# Side-chain replacements in a nanobody against a GIY-YIG nuclease family protein

The surface covered by this nanobody comprised a helical stretch and a neighboring strand of a GIY-YIG nuclease family protein from Cyanophyceae, with hydrophobic side chains set among charged ones. The structures, and whether each change strengthened, weakened or preserved binding, came from computation rather than measurement.

Target sequence: MKSGIFAVVNIGRLRLYVGEPCRIKERWSPILAQLEGGQCRHAALQMEWNKYEGNRKVTFHTASDLKKETTLIRYKQLLKDLQTT

Starting nanobody: QVQLVETGGGLVQAGGSLRLSCVASGGTSSILYTGWFRQAPGKERDFVAGIDSVYGTTYYQDSVKGRFTISRDNAKNTVYLQMNSLKPEDTAVYYCKASALERRGPYEIVDVWGRGTLVTVSS

Structure prediction before any mutation:
């Protein structure tokens, strides 16, 4: 398993798979803009984002952080990335 | 750390126009998002418009669509809010916000706010 191949954002109880750490800016920038504008296509993610207005902590984690039972958005993309490495 | 300075506020008649500027300095290459928010007296601070730093995709609150335009000039590290067809209900302090990616062990998002610029729209 590659160290650092996964970046995951925690938003309340939800987690979003973003991809490799080197792609955080490319992948997160548009999603962040959607969330800030209230226009994220993932309705559950938008709802969790809105719950924590003023108290959001957005950090990015490696694969070891995926062991918990929290819902993971874009899980299919994670599986694809794991299979190609 | 990123710092933001807003300019361009002032008094304008209804139907008029203003252009706000948000000049960023300090680590500007780490910015993922820049947005404009506003706070009218006695109200919460509300989203107005935003732009992502990678693709330049713009987002607007419904009440300002077609009247306000957010844009950026990367060479000047500046994000603009062109406000046309202004209405008295647009009166507020307008704040610029930037979200930046910083390395603090893990990567983190750090939000930075400007001090605000007052826009007053008279009837």
């Amino acid at each position: 398993m590659k160290s650092g191949i996964f970046a995951v954002v925690n938003i309340g109880r939800l987690r979003l798979y973003v991809g490799e750490p080197c792609r955080i800016k490319e992948r997160w920038s548009p999603i962040l803009a959607q969330l800030e504008g209230g226009q994220c296509r993932h309705a559950a993610l938008q709802m969790e984002w809105n719950k924590y207005e003023g108290n959001r902590k957005v950090t990015f984690h490696t694969a070891s952080d995926l062991k918990k039972e929290t819902t993971l958005i874009r899980y299919k993309q994670l599986l694809k990335d794991l299979q190609t490495t | 750390q990123v710092q933001l300075v807003e300019t361009g506020g002032g008094l304008v008649q209804a139907g008029g126009s203003l252009r706000l500027s948000c000049v960023a300095s300090g680590g500007t290459s780490s910015i993922l998002y820049t947005g404009w928010f506003r706070q009218a007296p006695g109200k919460e601070r509300d989203f107005v418009a935003g732009i992502d730093s990678v693709y330049g995709t713009t987002y607007y609150q419904d009440s300002v669509k077609g009247r306000f335009t957010i844009s950026r000039d990367n060479a000047k590290n500046t994000v603009y809010l062109q406000m046309n067809s202004l209405k008295p209900e647009d009166t507020a302090v307008y704040y610029c916000k930037a979200s930046a990616l910083e390395r603090r062990g893990p990567y983190e998002i750090v939000d930075v706010w400007g001090r605000g610029t007052l826009v007053t729209v008279s009837s």

Residues are numbered sequentially along each chain, and replacements always refer to the binder. In the starting model, the binding loops CDR1 and CDR2 lay along the target's helical stretch, from Lys25 to Glu36. CDR3 paired its backbone with the target strand bearing Val58 and Phe60.

## Trial 1: Tyr33Ile

Under Tyr33Ile, predicted affinity moved sharply downward. The tyrosine, in CDR1, had rested against target Leu32, Ala33 and Glu36, and the variant could not be placed reliably. Isoleucine branches close to the backbone, which may have suited this site poorly.

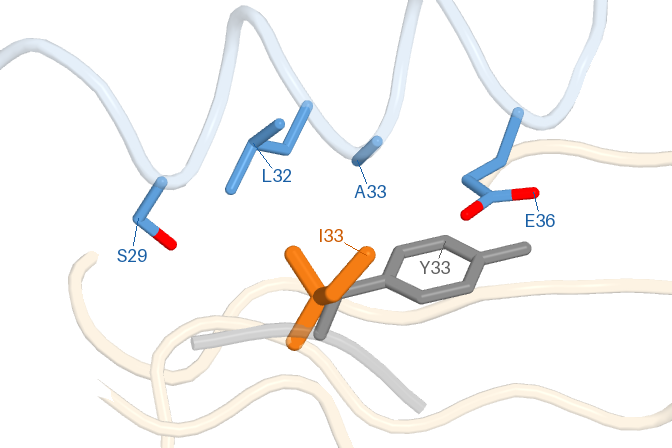
Tyr33Ile near target Leu32, Ala33 and Glu36, with the old side chain gray, the new one orange and target residues blue. In every panel, a dashed line is a polar contact in that particular model; the discussion ignores those that don't recur across predictions.

## Trial 2: Tyr33Leu + Tyr107Trp

The Tyr33Leu + Tyr107Trp variant was built from the best design so far, still the starting nanobody, and was predicted to be much the weaker binder. Tyr107 in CDR3 had contacted target Ile24 and Phe60. Without a dependable model of the complex, the loss could not be assigned to either replacement.

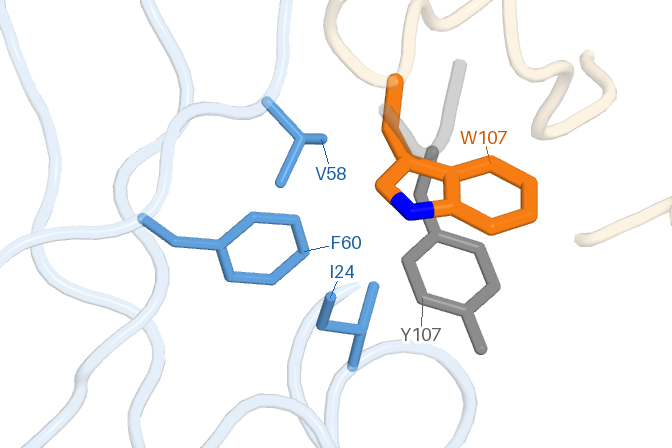
Tyr107Trp near target Ile24, Val58 and Phe60.

## Trial 3: Leu32Pro + Asp52Gly

Leu32Pro + Asp52Gly diminished predicted affinity. In CDR1, proline kept the leucine's contacts with target Lys25, Trp28 and Ser29. In CDR2, Asp52 had lain against target Ser29 and Pro30, whereas glycine only grazed Ser29. That lost packing may have mattered, although neither replacement was tested alone.

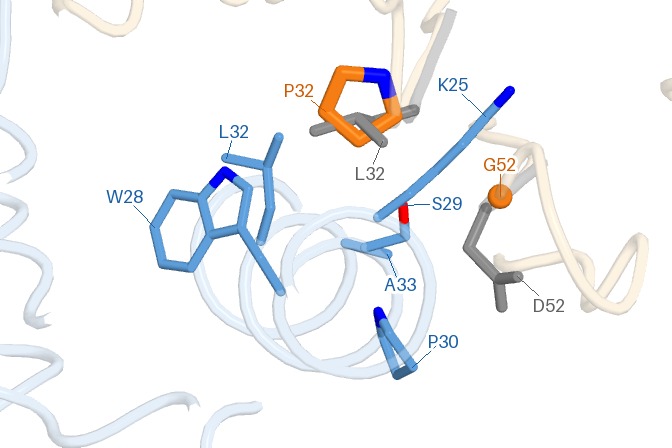
Leu32Pro + Asp52Gly near target Lys25, Trp28, Ser29 and Pro30.

## Trial 4: Tyr33Lys + Tyr55Gly

With Tyr33Lys + Tyr55Gly in place, the binder was predicted to fall far short of the best design so far. The pair put a charge beside target Leu32 and removed a CDR2 side chain that had covered target Pro30 and hydrogen-bonded to Glu26. No trustworthy binding arrangement emerged to show which mattered more.

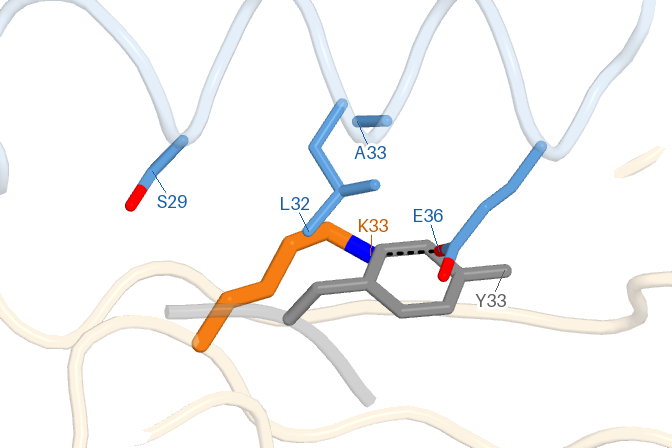
Tyr33Lys near target Leu32, Ala33 and Glu36.

## Trial 5: Tyr33Trp + Tyr59Trp

Under Tyr33Trp + Tyr59Trp, computed affinity moved downward. Both tyrosines had touched target Ala33, with Tyr59 in CDR2 also reaching Gln34 and Gln39. Two larger rings may have crowded the helix, but the variant's position was too uncertain to tell.

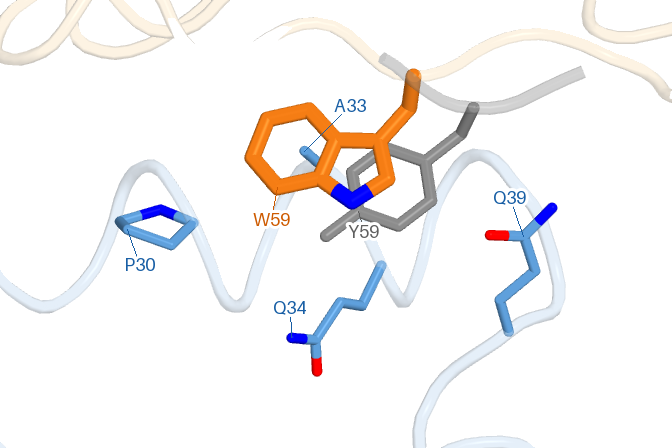
Tyr59Trp near target Ala33, Gln34 and Gln39.

## Trial 6: Ser99Val

The Ser99Val variant was predicted to be a stronger binder than the best design so far. The CDR3 serine had scarcely reached target Leu32 and Glu36, whereas valine settled against both, probably burying more nonpolar surface. Elsewhere the loop lost contact with target Ile24, and binder Tyr107 gained a backbone hydrogen bond to target Val58. Val99 was carried forward.

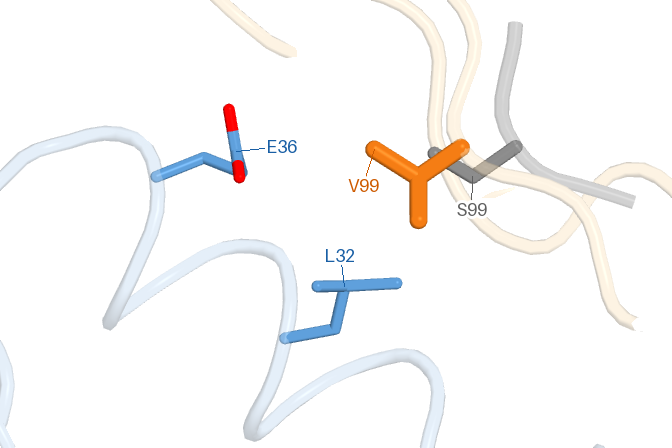
Ser99Val near target Leu32 and Glu36.

## Trial 7: Lys97Tyr

Lys97Tyr greatly diminished predicted affinity. The CDR3 lysine had formed a salt bridge with target Glu36, despite lying near the like-charged Arg56. A neutral tyrosine could not supply that bridge, a likely cause of the loss, although the variant gave no reliable complex to inspect.

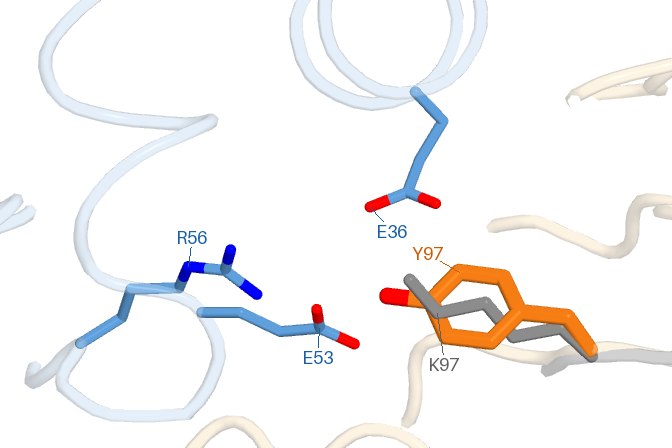
Lys97Tyr, laid onto the earlier design's pose, near target Glu36, Glu53 and Arg56.

## Trial 8: Asp52Asn

With Asp52Asn in place, the binder was predicted to underperform the best design so far. Asparagine kept the contact with target Ser29 but lost Pro30, and binder Leu32 and Val54 slipped from target Trp28 and Glu26, respectively. Because the two side chains are similar in size, the result suggested a preference for the carboxylate.

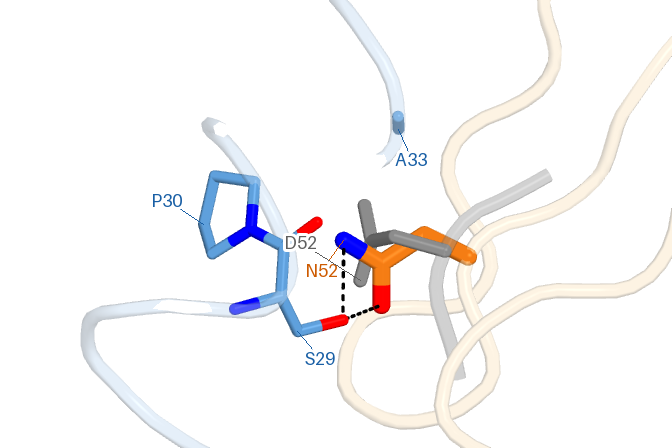
Asp52Asn near target Ser29, Pro30 and Ala33.

## Trial 9: Tyr33Ser + Tyr55Phe

Under Tyr33Ser + Tyr55Phe, predicted affinity hardly moved. Serine still touched target Leu32 and Ala33 but not Glu36. Phenylalanine covered target Glu26 and Pro30 without the former hydrogen bond, while binder Tyr59 gained one to target Gln34. A ring at position 33 was thus dispensable in this combination. The pair was not kept.

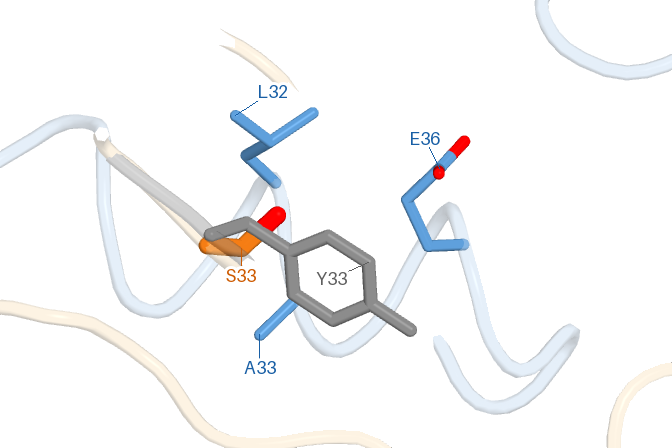
Tyr33Ser near target Leu32, Ala33 and Glu36.

## Trial 10: Tyr59Trp

The Tyr59Trp variant, built from the best design so far, was predicted to be by far the weaker binder. Tryptophan met the same target residues as tyrosine (Ala33, Gln34 and Gln39), so the contacts did not explain the loss.

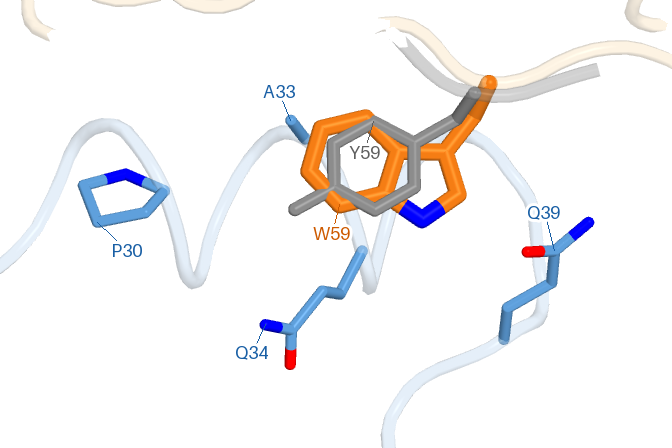
Tyr59Trp near target Pro30, Ala33, Gln34 and Gln39.

## Trial 11: Tyr33Gln + Val54Pro

Tyr33Gln + Val54Pro diminished computed affinity. Glutamine gave up target Glu36, and proline in CDR2 retained only Lys25 of the valine's contacts with target Lys25, Glu26 and Ser29. Binder Leu32 also lost its backbone hydrogen bond to target Ser29. The hold on the helix apparently loosened, through either replacement or both.

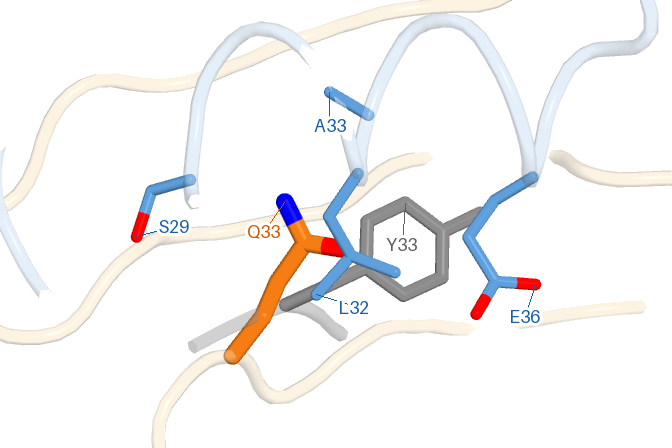
Tyr33Gln near target Ser29, Leu32, Ala33 and Glu36.

## Trial 12: Ile31Leu

With Ile31Leu in place, the binder was predicted to match the best design so far. Both side chains merely brushed target Lys25, consistent with a peripheral CDR1 position. Binder Val99 lost its contact with target Glu36 at no evident cost. Ile31 stayed.

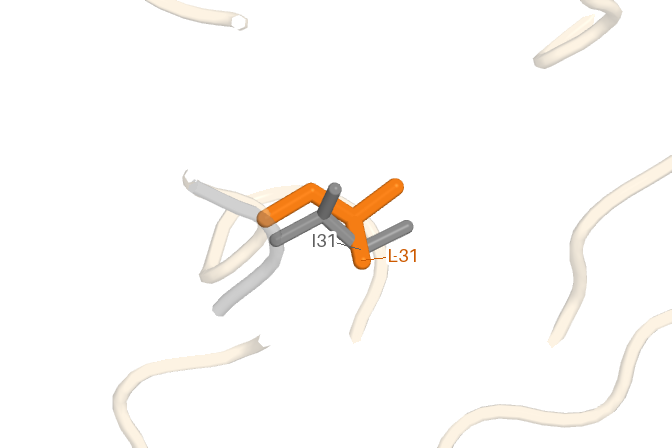
Ile31Leu, with no target residue close enough to be drawn.

## Trial 13: Tyr107Phe + Asp111Ser

Under Tyr107Phe + Asp111Ser, predicted affinity moved upward. Phenylalanine preserved the packing against target Val58 and Phe60 and the backbone bond to Val58. Asp111 in CDR3 had formed a salt bridge with target Arg56 but also lay near Glu53, and serine removed both the attraction and the repulsion. Relief of that repulsion or a more hydrophobic ring could have helped. Both replacements were carried forward.

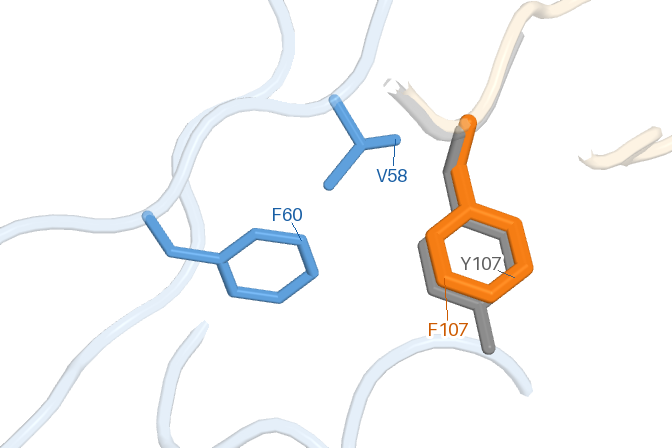
Tyr107Phe near target Val58 and Phe60.

## Trial 14: Tyr33Phe + Asp52Glu

The Tyr33Phe + Asp52Glu variant was predicted to be a stronger binder than the best design so far. Phenylalanine retained the contacts with target Leu32, Ala33 and Glu36. Glutamate, one carbon longer than aspartate, added a hydrogen bond to target Ser29 and reached Ala33. The extra reach was a plausible contributor, though it was not isolated. Both replacements were kept.

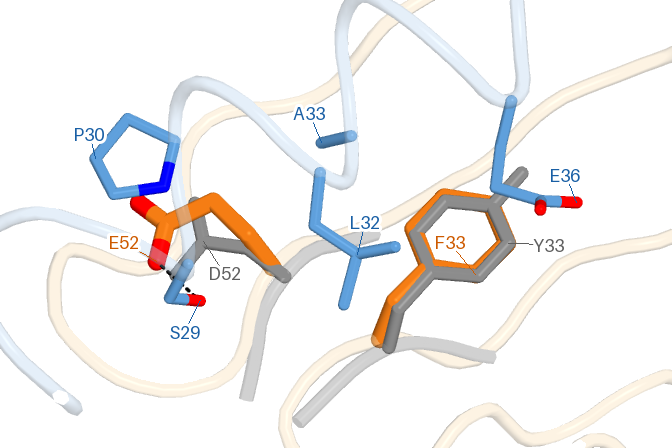
Tyr33Phe + Asp52Glu near target Ser29, Leu32, Ala33 and Glu36.

## Trial 15: Tyr55Lys

Tyr55Lys left predicted affinity about level with the best design so far. The tyrosine had covered target Glu26 and Pro30, whereas lysine found no lasting partner, even with that glutamate nearby. Binder Leu32 and Glu52 also lost their hydrogen bonds to target Ser29. The contacts did not explain this tolerance, and Tyr55 stayed.

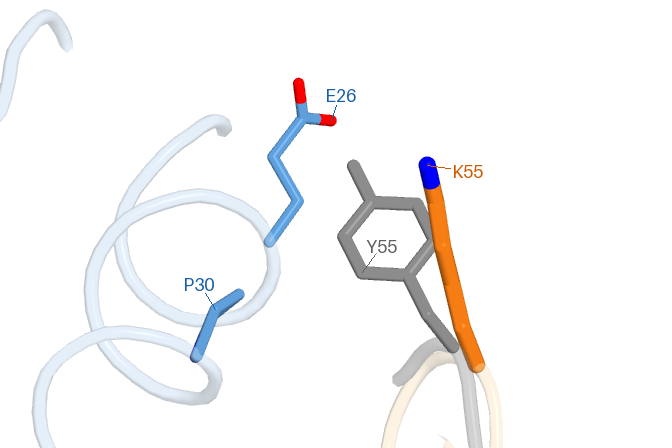
Tyr55Lys near target Glu26 and Pro30.

## Trial 16: Phe33Ile + Glu108Asn

With Phe33Ile + Glu108Asn in place, the binder was predicted to underperform the best design so far by a wide margin. Isoleucine lost target Glu36, and CDR2 lost contacts with target Glu26, Pro30 and Gln34. Position 108 in CDR3 only skimmed target Arg56 and Lys57 in either form. Given the first trial, isoleucine was the likelier cause.

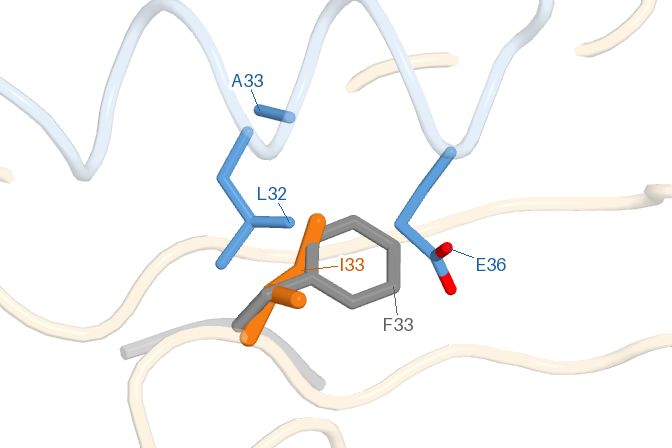
Phe33Ile near target Leu32, Ala33 and Glu36.

## Trial 17: Tyr59Phe

Under Tyr59Phe, predicted affinity was essentially unchanged. Both rings lay against target Ala33 and Gln34, suggesting that the hydroxyl contributed little. Tyr59 was retained.

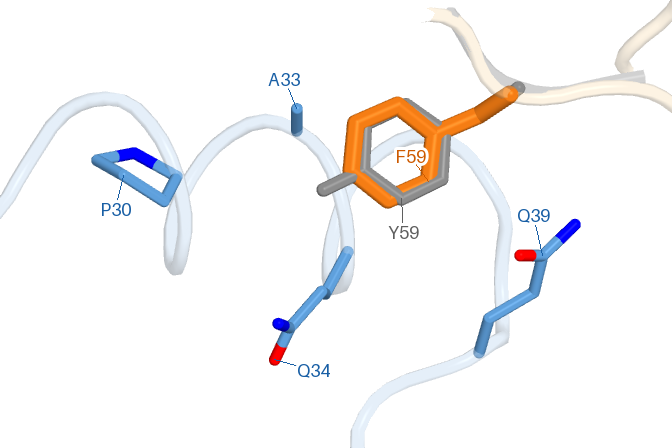
Tyr59Phe near target Pro30, Ala33, Gln34 and Gln39.

## The final design and the target's preferences

The best design overall came from trial 14 and carried Tyr33Phe + Asp52Glu + Ser99Val + Tyr107Phe + Asp111Ser. It was predicted to bind far better than the starting nanobody, with a confidently modelled interface.

Final nanobody: QVQLVETGGGLVQAGGSLRLSCVASGGTSSILFTGWFRQAPGKERDFVAGIESVYGTTYYQDSVKGRFTISRDNAKNTVYLQMNSLKPEDTAVYYCKAVALERRGPFEIVSVWGRGTLVTVSS

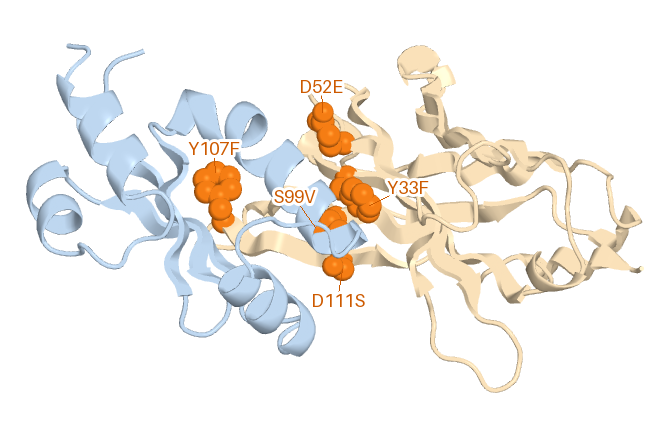
The final complex, with the target pale blue, the binder pale orange and side chains that differ from the start as orange spheres.

Along the helix, the predictions favored nonpolar cover for target Leu32, supplied by binder Leu32, Phe33 and Val99, and a positive charge at binder position 97 facing target Glu36. They favored an acidic side chain at binder position 52 beside target Ser29, with glutamate succeeding alongside Phe33. Tyrosine or phenylalanine served at binder position 59, while positions 31 and 55 tolerated the replacements tried there singly.

Along the strand, the favored design paired the backbones of binder Phe107 and Ile109 with target Val58 and Arg56. Their hydrophobic side chains covered target Val9, Trp28, Val58 and Phe60, and a small neutral residue occupied binder position 111.

The predictions argued most clearly against isoleucine at binder position 33, asparagine at 52, tryptophan at 59 and tyrosine at 97. Proline at 32 or 54 and tryptophan at 33 or 107 appeared only in unfavorable pairs, so the case against them was less certain.